The target is a bacterial protein with an HxlR-type helix-turn-helix domain, a fold known for binding DNA.

Target sequence: MKLRKEYTCPLEFIHDILRGKWKTVIMWQIYYRKNPSLSQLQKDIKGISQKILLEQLNELLEYKLVSKEKSLGYPLNVQYYITNDKGMKVIEALKIYQKLGEIYLDELKSISK

The starting design is a 63-residue minibinder: SIEEFKERVERIFEENKGSENGKEPLSDFLYDFMLDFLPGASDEEFDEAFEIVESLLAKLANS

Folding the sequences together gives this model.
């Protein structure tokens, strides 16, 4: 992902980092599922392709919003976690978005009937 | 380089394809190796690396 040379405000920078359909959903699943593997993320996020998951996860790793931990020994297990500072700041904002999303989804179910 | 990535990921695959641990740990390992090897890769290099891993994992589905 290419960054801009100039930004109007810091919010634009965060918007660019979190750009894409899936980045916030990936971060939420890592948080909610408590350090999933890649295979668990793929299964848990409906409609995401493996390639898109890797692309967007790679960007989250690059900007230190997510990190990974590898087990020692065989088989090698890789688990993903939200970083304590930067990643958790995003999670706190996403908690608010989750509540708003629930309101809208409930409204859509009422309208569809 | 993408050639070096291919050689190393093929070695990982050959060394682990017969494991009794199942296919998911190996697939996670290969994708993780891809994520570690290509920081700052171009879109074209990412696509090539992904296709290499996918071709290896397709072999597991047939064995």
């Amino acid at each position: 992902m290419k960054l801009r040379k100039e930004y109007t405000c810091p919010l634009e920078f965060i918007h660019d980092i979190l750009r894409g359909k899936w980045k916030t959903v990936i971060m939420w699943q890592i948080y909610y599922r408590k350090n999933p593997s890649l295979s668990q993320l793929q299964k848990d996020i409906k409609g995401i392709s493996q390639k898109i998951l890797l692309e967007q996860l790679n960007e989250l790793l690059e900007y230190k919003l997510v990190s990974k931990e590898k087990s020692l020994g065989y088989p090698l297990n890789v688990q993903y976690y939200i970083t304590n500072d930067k990643g958790m700041k995003v999670i706190e904002a996403l908690k608010i978005y989750q509540k708003l999303g629930e309101i809208y989804l409930d409204e859509l179910k009422s309208i569809s009937k | 380089s993408i050639e070096e990535f291919k050689e190393r990921v093929e070695r990982i695959f050959e060394e682990n394809k017969g494991s009794e641990n199942g296919k998911e740990p190996l697939s996670d390992f290969l994708y993780d190796f891809m994520l570690d090897f290509l920081p700052g890769a171009s879109d074209e290099e990412f696509d090539e690396a992904f296709e290499i891993v996918e071709s290896l994992l397709a072999k597991l589905a047939n064995s």

The site on the target spans a helical face running from Gln50 to Glu62, the nearby Leu38, Ser39 and Lys43, and a pair of strands whose connecting loop carries Tyr74, Pro75 and Leu76. All structures and binding effects described here are computed, and none has been tested at the bench.

## Variant 1: positions 29 and 36

Q: What does F29L+D36W do in the binder's second helix?

A: The variant is predicted to bind worse, so the starting design stays. Binder Phe29 rests on target Leu76, while the smaller leucine finds no steady partner. Binder Asp36 forms salt bridges with target Lys68 and Lys70, whereas tryptophan has no charge to offer and only grazes Lys68. Either loss could be responsible.

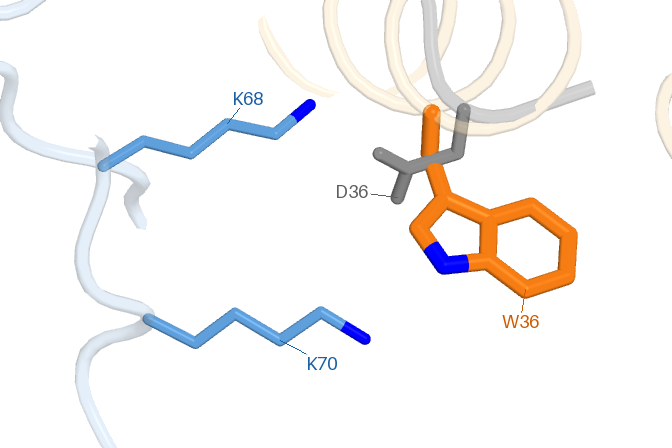
D36W beside target Lys68 and Lys70, with the old side chain in gray, the new one in orange and target residues in blue. Dashes in these pictures mark polar contacts in a single prediction; a bond that most other predictions lack is treated as absent in the text.

## Variant 2: positions 28, 35 and 50

Q: How does the starting design respond to D28E+L35D+F50Y?

A: It is predicted to bind far worse, and the substitutions are dropped. Originally, binder Asp28 hydrogen-bonds to target Ser39, Leu35 lies against target Leu54 and Asn58, and Phe50 covers target Gln50, Lys51 and Leu54. The variant cannot be placed on the target with confidence, so its contacts are unknown. Burying a charge at position 35 is a plausible cause, though untested alone.

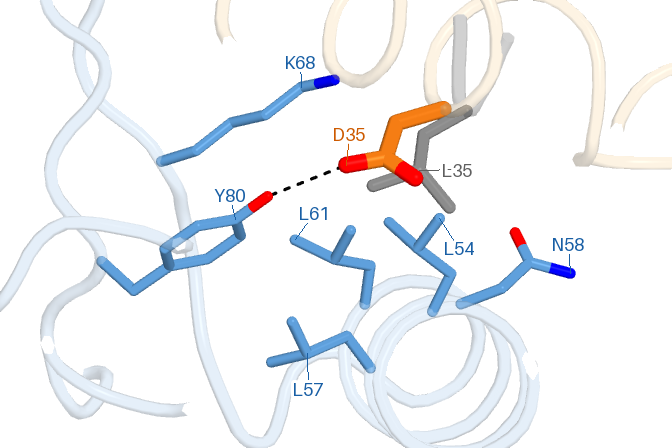
L35D with target Leu54, Leu57, Asn58, Leu61, Lys68 and Tyr80.

## Variant 3: positions 21 and 31

Q: What happens with N21Y+Y31D, in a binder loop and the second helix?

A: The modelled interaction gets weaker, leaving the starting design ahead. Binder Tyr21 touches target Tyr74 and Pro75, just as asparagine does. Binder Asp31 still meets target Leu38 and Leu54 and hydrogen-bonds to Gln50, but a small charged group is probably a poor replacement for an aromatic ring beside those leucines.

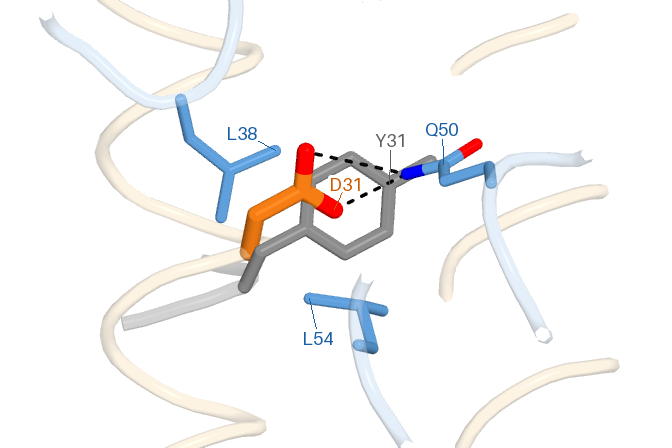
Y31D with target Leu38, Gln50 and Leu54.

## Variant 4: position 21

Q: What is the effect of the loop substitution N21Q?

A: It is expected to enhance affinity, and this becomes the best design so far. Like asparagine, binder Gln21 lies against target Tyr74 and Pro75, but it also reaches Leu76 and hydrogen-bonds to its backbone. The extra methylene seems to bring the amide within range. Binder Asn16 and Leu26 also gather around target Leu76, while Ser19 and Pro25 lose their contacts with that loop.

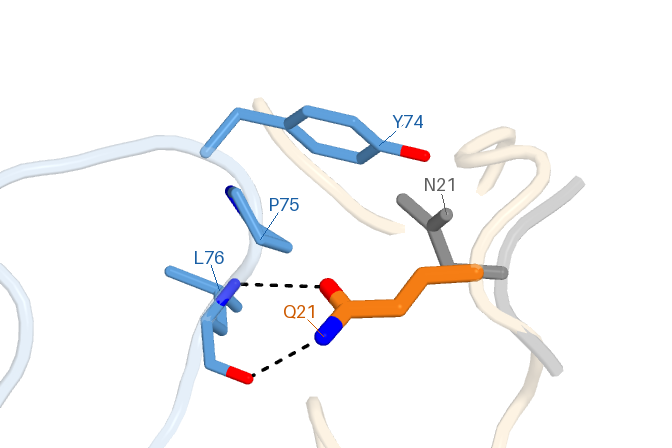
N21Q with target Tyr74, Pro75 and Leu76.

## Variant 5: positions 20 and 28

Q: With Gln21 in place, how does E20L+D28N fare?

A: The pair is predicted to diminish binding and is not kept. Binder Glu20 only brushes target Tyr74, and leucine makes no lasting contact. Binder Asp28 hydrogen-bonds to both the side chain and backbone of target Ser39, but asparagine loses the backbone bond, perhaps because it trades an acceptor oxygen for a donor. Binder Gln21 also lets go of target Pro75 and Leu76.

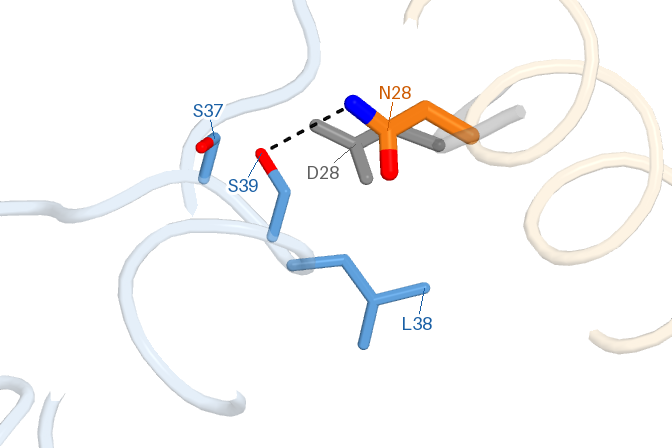
D28N with target Ser37, Leu38 and Ser39.

## Variant 6: position 46

Q: What does F46K do in the binder's third helix?

A: This variant is predicted to bind worse, so Phe46 stays. The binder's ring lies across target Lys51, Leu54 and Glu55. Lysine might in principle pair with Glu55, but it settles against nothing, suggesting that this spot favors a broad nonpolar surface.

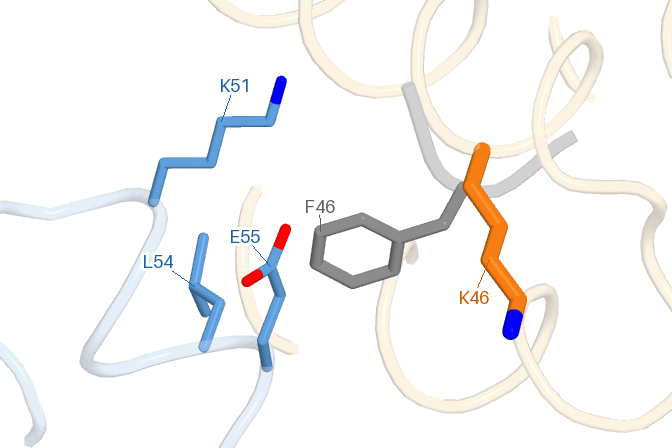
F46K with target Lys51, Leu54 and Glu55.

## Variant 7: positions 29 and 32

Q: How does F29Y+D32S in the second helix affect the design?

A: The modelled interaction gets stronger, and both substitutions join Gln21 in the best design so far. Binder Tyr29 keeps phenylalanine's contacts with target Lys70, Leu76 and Val78 and adds a hydrogen bond to the Ser71 backbone. Binder Ser32 gives up aspartate's salt bridges to target Lys68 and Lys70 and its bond to Tyr80, but hydrogen-bonds to Lys68 and still touches Val78.

Binder Leu35 also reaches target Leu61. The new hydrogen bonds may outweigh the lost charge pairing, though neither substitution is tried alone.

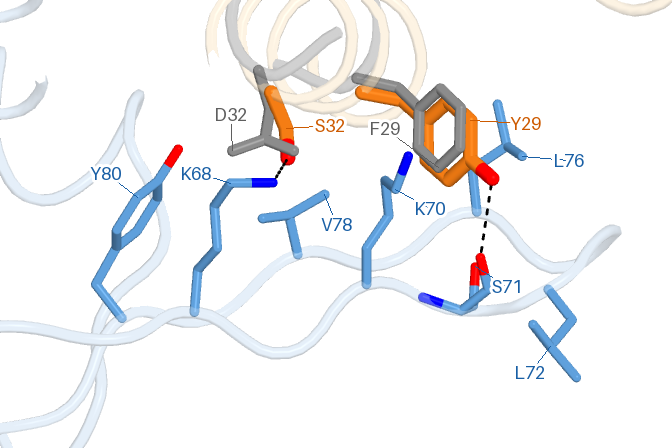
F29Y+D32S with target Lys68, Lys70, Ser71, Leu72, Leu76, Val78 and Tyr80.

## Variant 8: positions 38, 39 and 57

Q: What comes of L38S+P39L+L57I, at the end of the second helix, the following loop and the third helix?

A: The combination is predicted to boost binding and is carried forward whole. None of the replaced binder residues has a steady target contact. Now binder Leu39 leans on target Leu61 and Glu62, Ser38 skims target Asn58, and Ile57 stays clear.

Binder Phe33, Met34 and Phe46 also pick up target Lys70, Leu54 and Asn58, respectively. The added nonpolar contact at position 39 is an appealing explanation, but the credit belongs to the group.

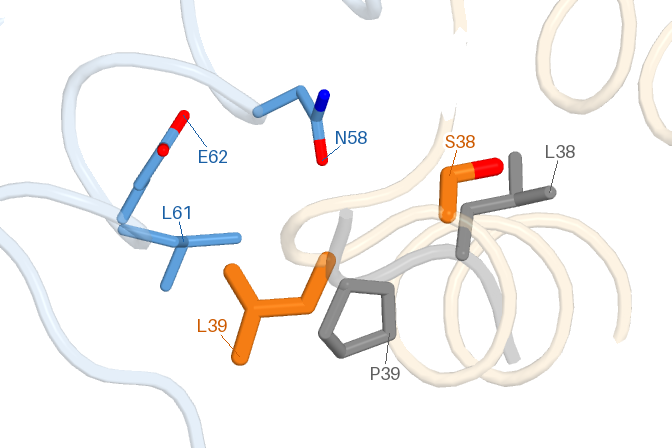
P39L and L38S with target Asn58, Leu61 and Glu62.

## Variant 9: positions 21 and 31

Q: How does the updated design take Q21Y+Y31L?

A: The pair is expected to reduce affinity and is set aside. Binder Tyr21 keeps target Tyr74 and Pro75 but loses Leu76, including glutamine's backbone hydrogen bond. Binder Leu31 keeps target Leu38 and Leu54 but falls short of Gln50. The bond from binder Tyr29 to target Ser71 also disappears, so several losses may contribute.

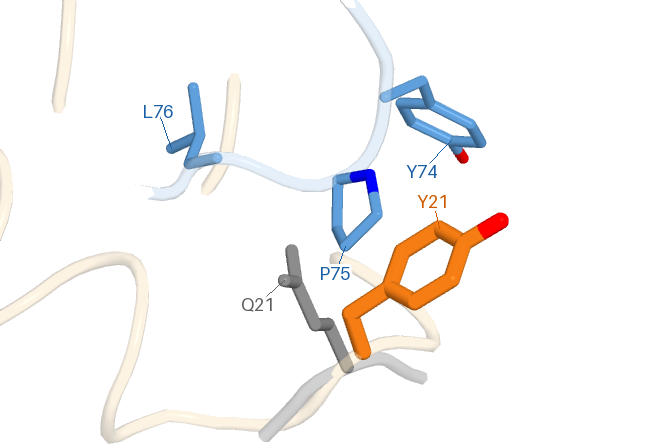
Q21Y with target Tyr74, Pro75 and Leu76.

## Variant 10: position 46

Q: What does F46K do now that the binder has changed around it?

A: It is again predicted to be harmful, and phenylalanine remains. Here binder Phe46 covers target Lys51, Leu54, Glu55 and Asn58, while lysine makes only glancing contact with Asn58. Neighboring Asp47 also loses its salt bridge to target Lys51. A similar result in both backgrounds supports a packing role for the ring.

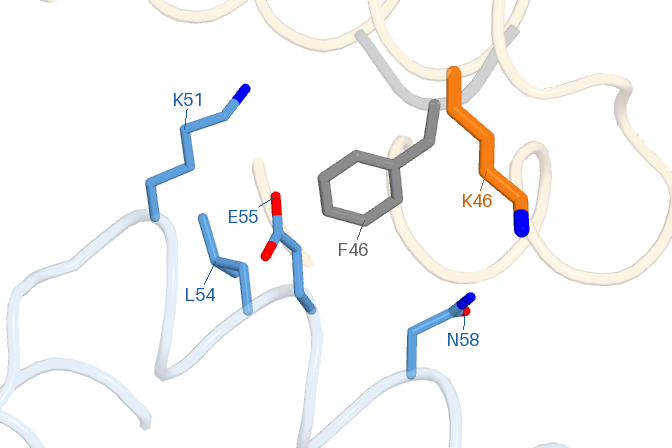
F46K with target Lys51, Leu54, Glu55 and Asn58.

## Variant 11: position 31

Q: What is the effect of Y31L on its own?

A: The modelled interaction weakens, so Tyr31 is retained. Binder Leu31 still meets target Leu38 and Leu54 but misses Gln50. Hydrophobicity alone appears insufficient, and tyrosine's larger ring probably fills this space better. This substitution could account for the decline in variant 9, leaving the effect of Tyr21 unresolved.

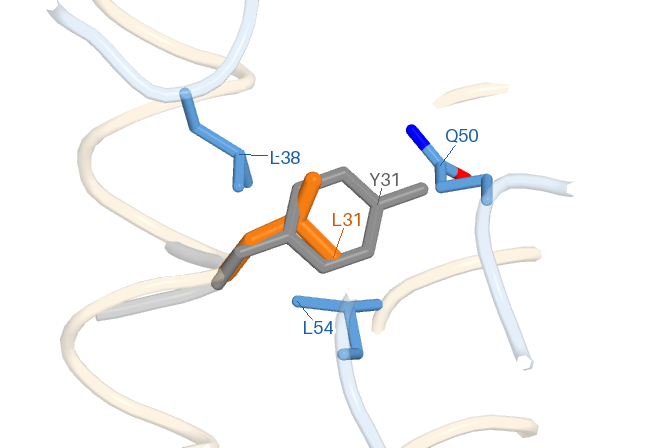
Y31L with target Leu38, Gln50 and Leu54.

## Variant 12: position 50

Q: How does F50Y alone behave in the third helix?

A: It is predicted to be harmless but no improvement, and Phe50 stays. Either binder ring sits against target Lys51 and Leu54, and binder Tyr31 gains a hydrogen bond to target Gln50 without evident benefit. This tolerance points toward D28E or L35D as the trouble in variant 2, although the background differs.

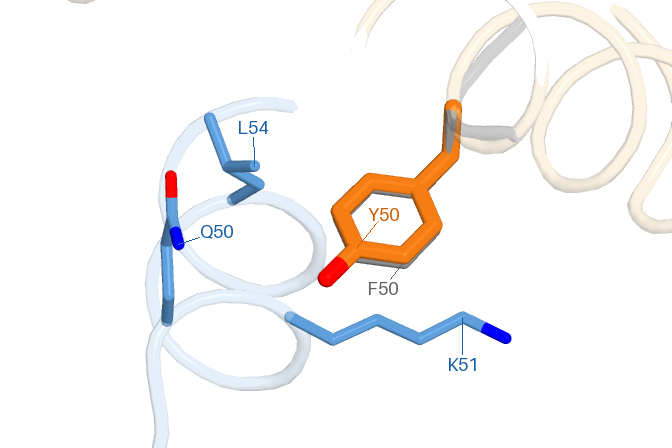
F50Y with target Gln50, Lys51 and Leu54.

## Variant 13: positions 26, 29 and 50

Q: What happens when L26Y+Y29L+F50Y are combined?

A: The variant is predicted to bind worse and is discarded. Binder Leu26 touches target Leu76, but tyrosine there does not. Binder Leu29 contacts target Lys70, Leu72 and Leu76, yet has no hydroxyl to bond with the Ser71 backbone. Binder Tyr50 keeps the same partners as phenylalanine and is neutral alone, so positions 26 and 29 are the likelier causes.

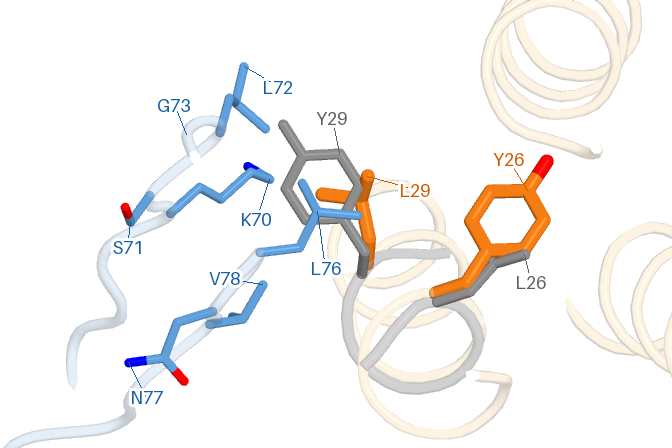
Y29L and L26Y with target Lys70, Ser71, Leu72, Gly73, Leu76, Asn77 and Val78.

## Variant 14: position 33

Q: What does F33I do in the second helix?

A: Predicted binding is about the same, and the best design so far stands. Binder Phe33 rests on target Lys70, which isoleucine scarcely reaches. Binder Arg8 also ends up near that lysine's like charge, while Ser32 nestles against target Lys68. The ring's contact appears dispensable.

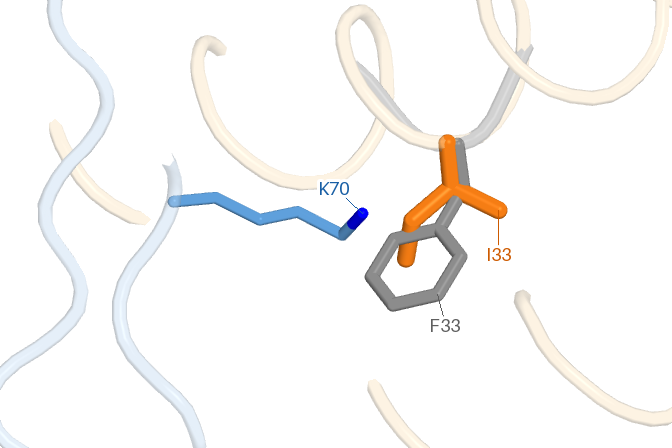
F33I with target Lys70.

## Variant 15: position 1

Q: How does S1G at the binder's N-terminus fare?

A: The modelled interaction is essentially unchanged, and serine is kept. Neither residue has a steady contact with the target, so there is little to gain or lose.

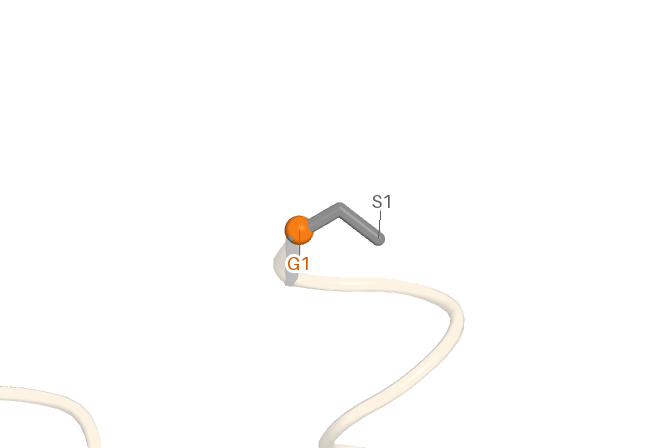
S1G, with no target residue close enough to be drawn.

## Variant 16: positions 33, 41 and 59

Q: What is the result of F33I+A41L+K59E?

A: The set is expected to leave affinity about where it is, and it is not adopted. This time binder Ile33 does rest on target Lys70, with binder Arg8 again nearby. Position 41, in a loop, and position 59, in the third helix, stay off the target before and after substitution.

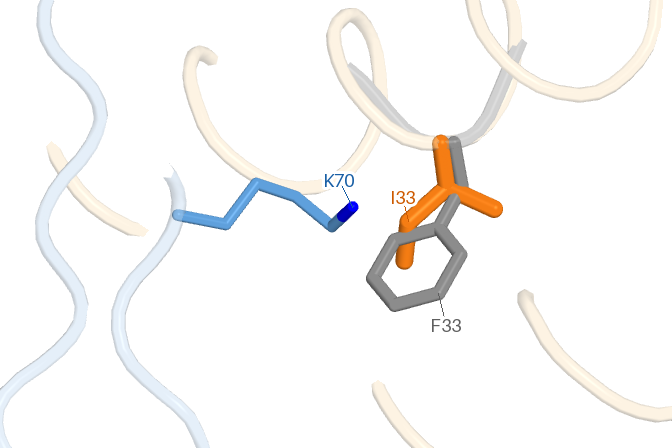
F33I with target Lys70.

## The best design and the target's preferences

The best design overall is variant 8, carrying N21Q+F29Y+D32S+L38S+P39L+L57I. It is predicted to bind far better than the starting design, with a confidently modelled interface.

Final sequence: SIEEFKERVERIFEENKGSEQGKEPLSDYLYSFMLDFSLGASDEEFDEAFEIVESLIAKLANS

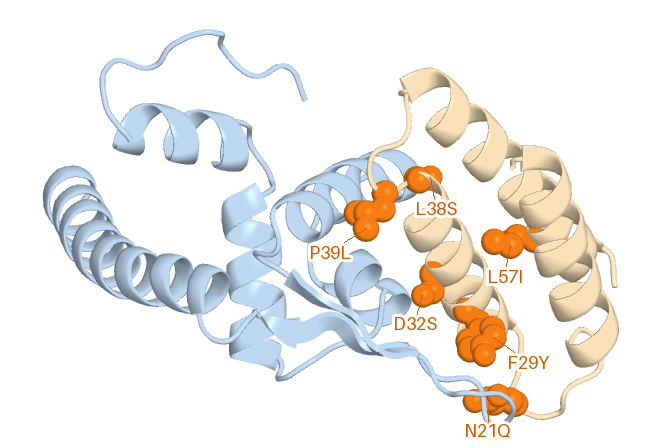
The final complex, with the target in pale blue, the binder in pale orange and side chains that differ from the start as orange spheres.

On the target's helical face, the predictions favor nonpolar cover around Leu54. The binder supplies it with Tyr31, Met34, Leu35, Phe46 and a phenylalanine or tyrosine at 50, and Leu39 extends it toward target Leu61.

At the target's loop, they favor packing around Leu76 combined with hydrogen bonds to the backbone, using binder Gln21, Leu26 and Tyr29. Among polar positions, they favor binder Asp28 facing target Ser39, and Ser32 with Asp36 at the target's Lys68 and Lys70. Binder positions 1, 33, 41 and 59 appear tolerant of the substitutions tried.

The clearest things to avoid are lysine at binder position 46 and leucine at 31, each predicted to weaken binding alone. Combined substitutions also argue, less firmly, against aspartate at 31 or 35, leucine at 29, and replacing Asp28 or Asp36.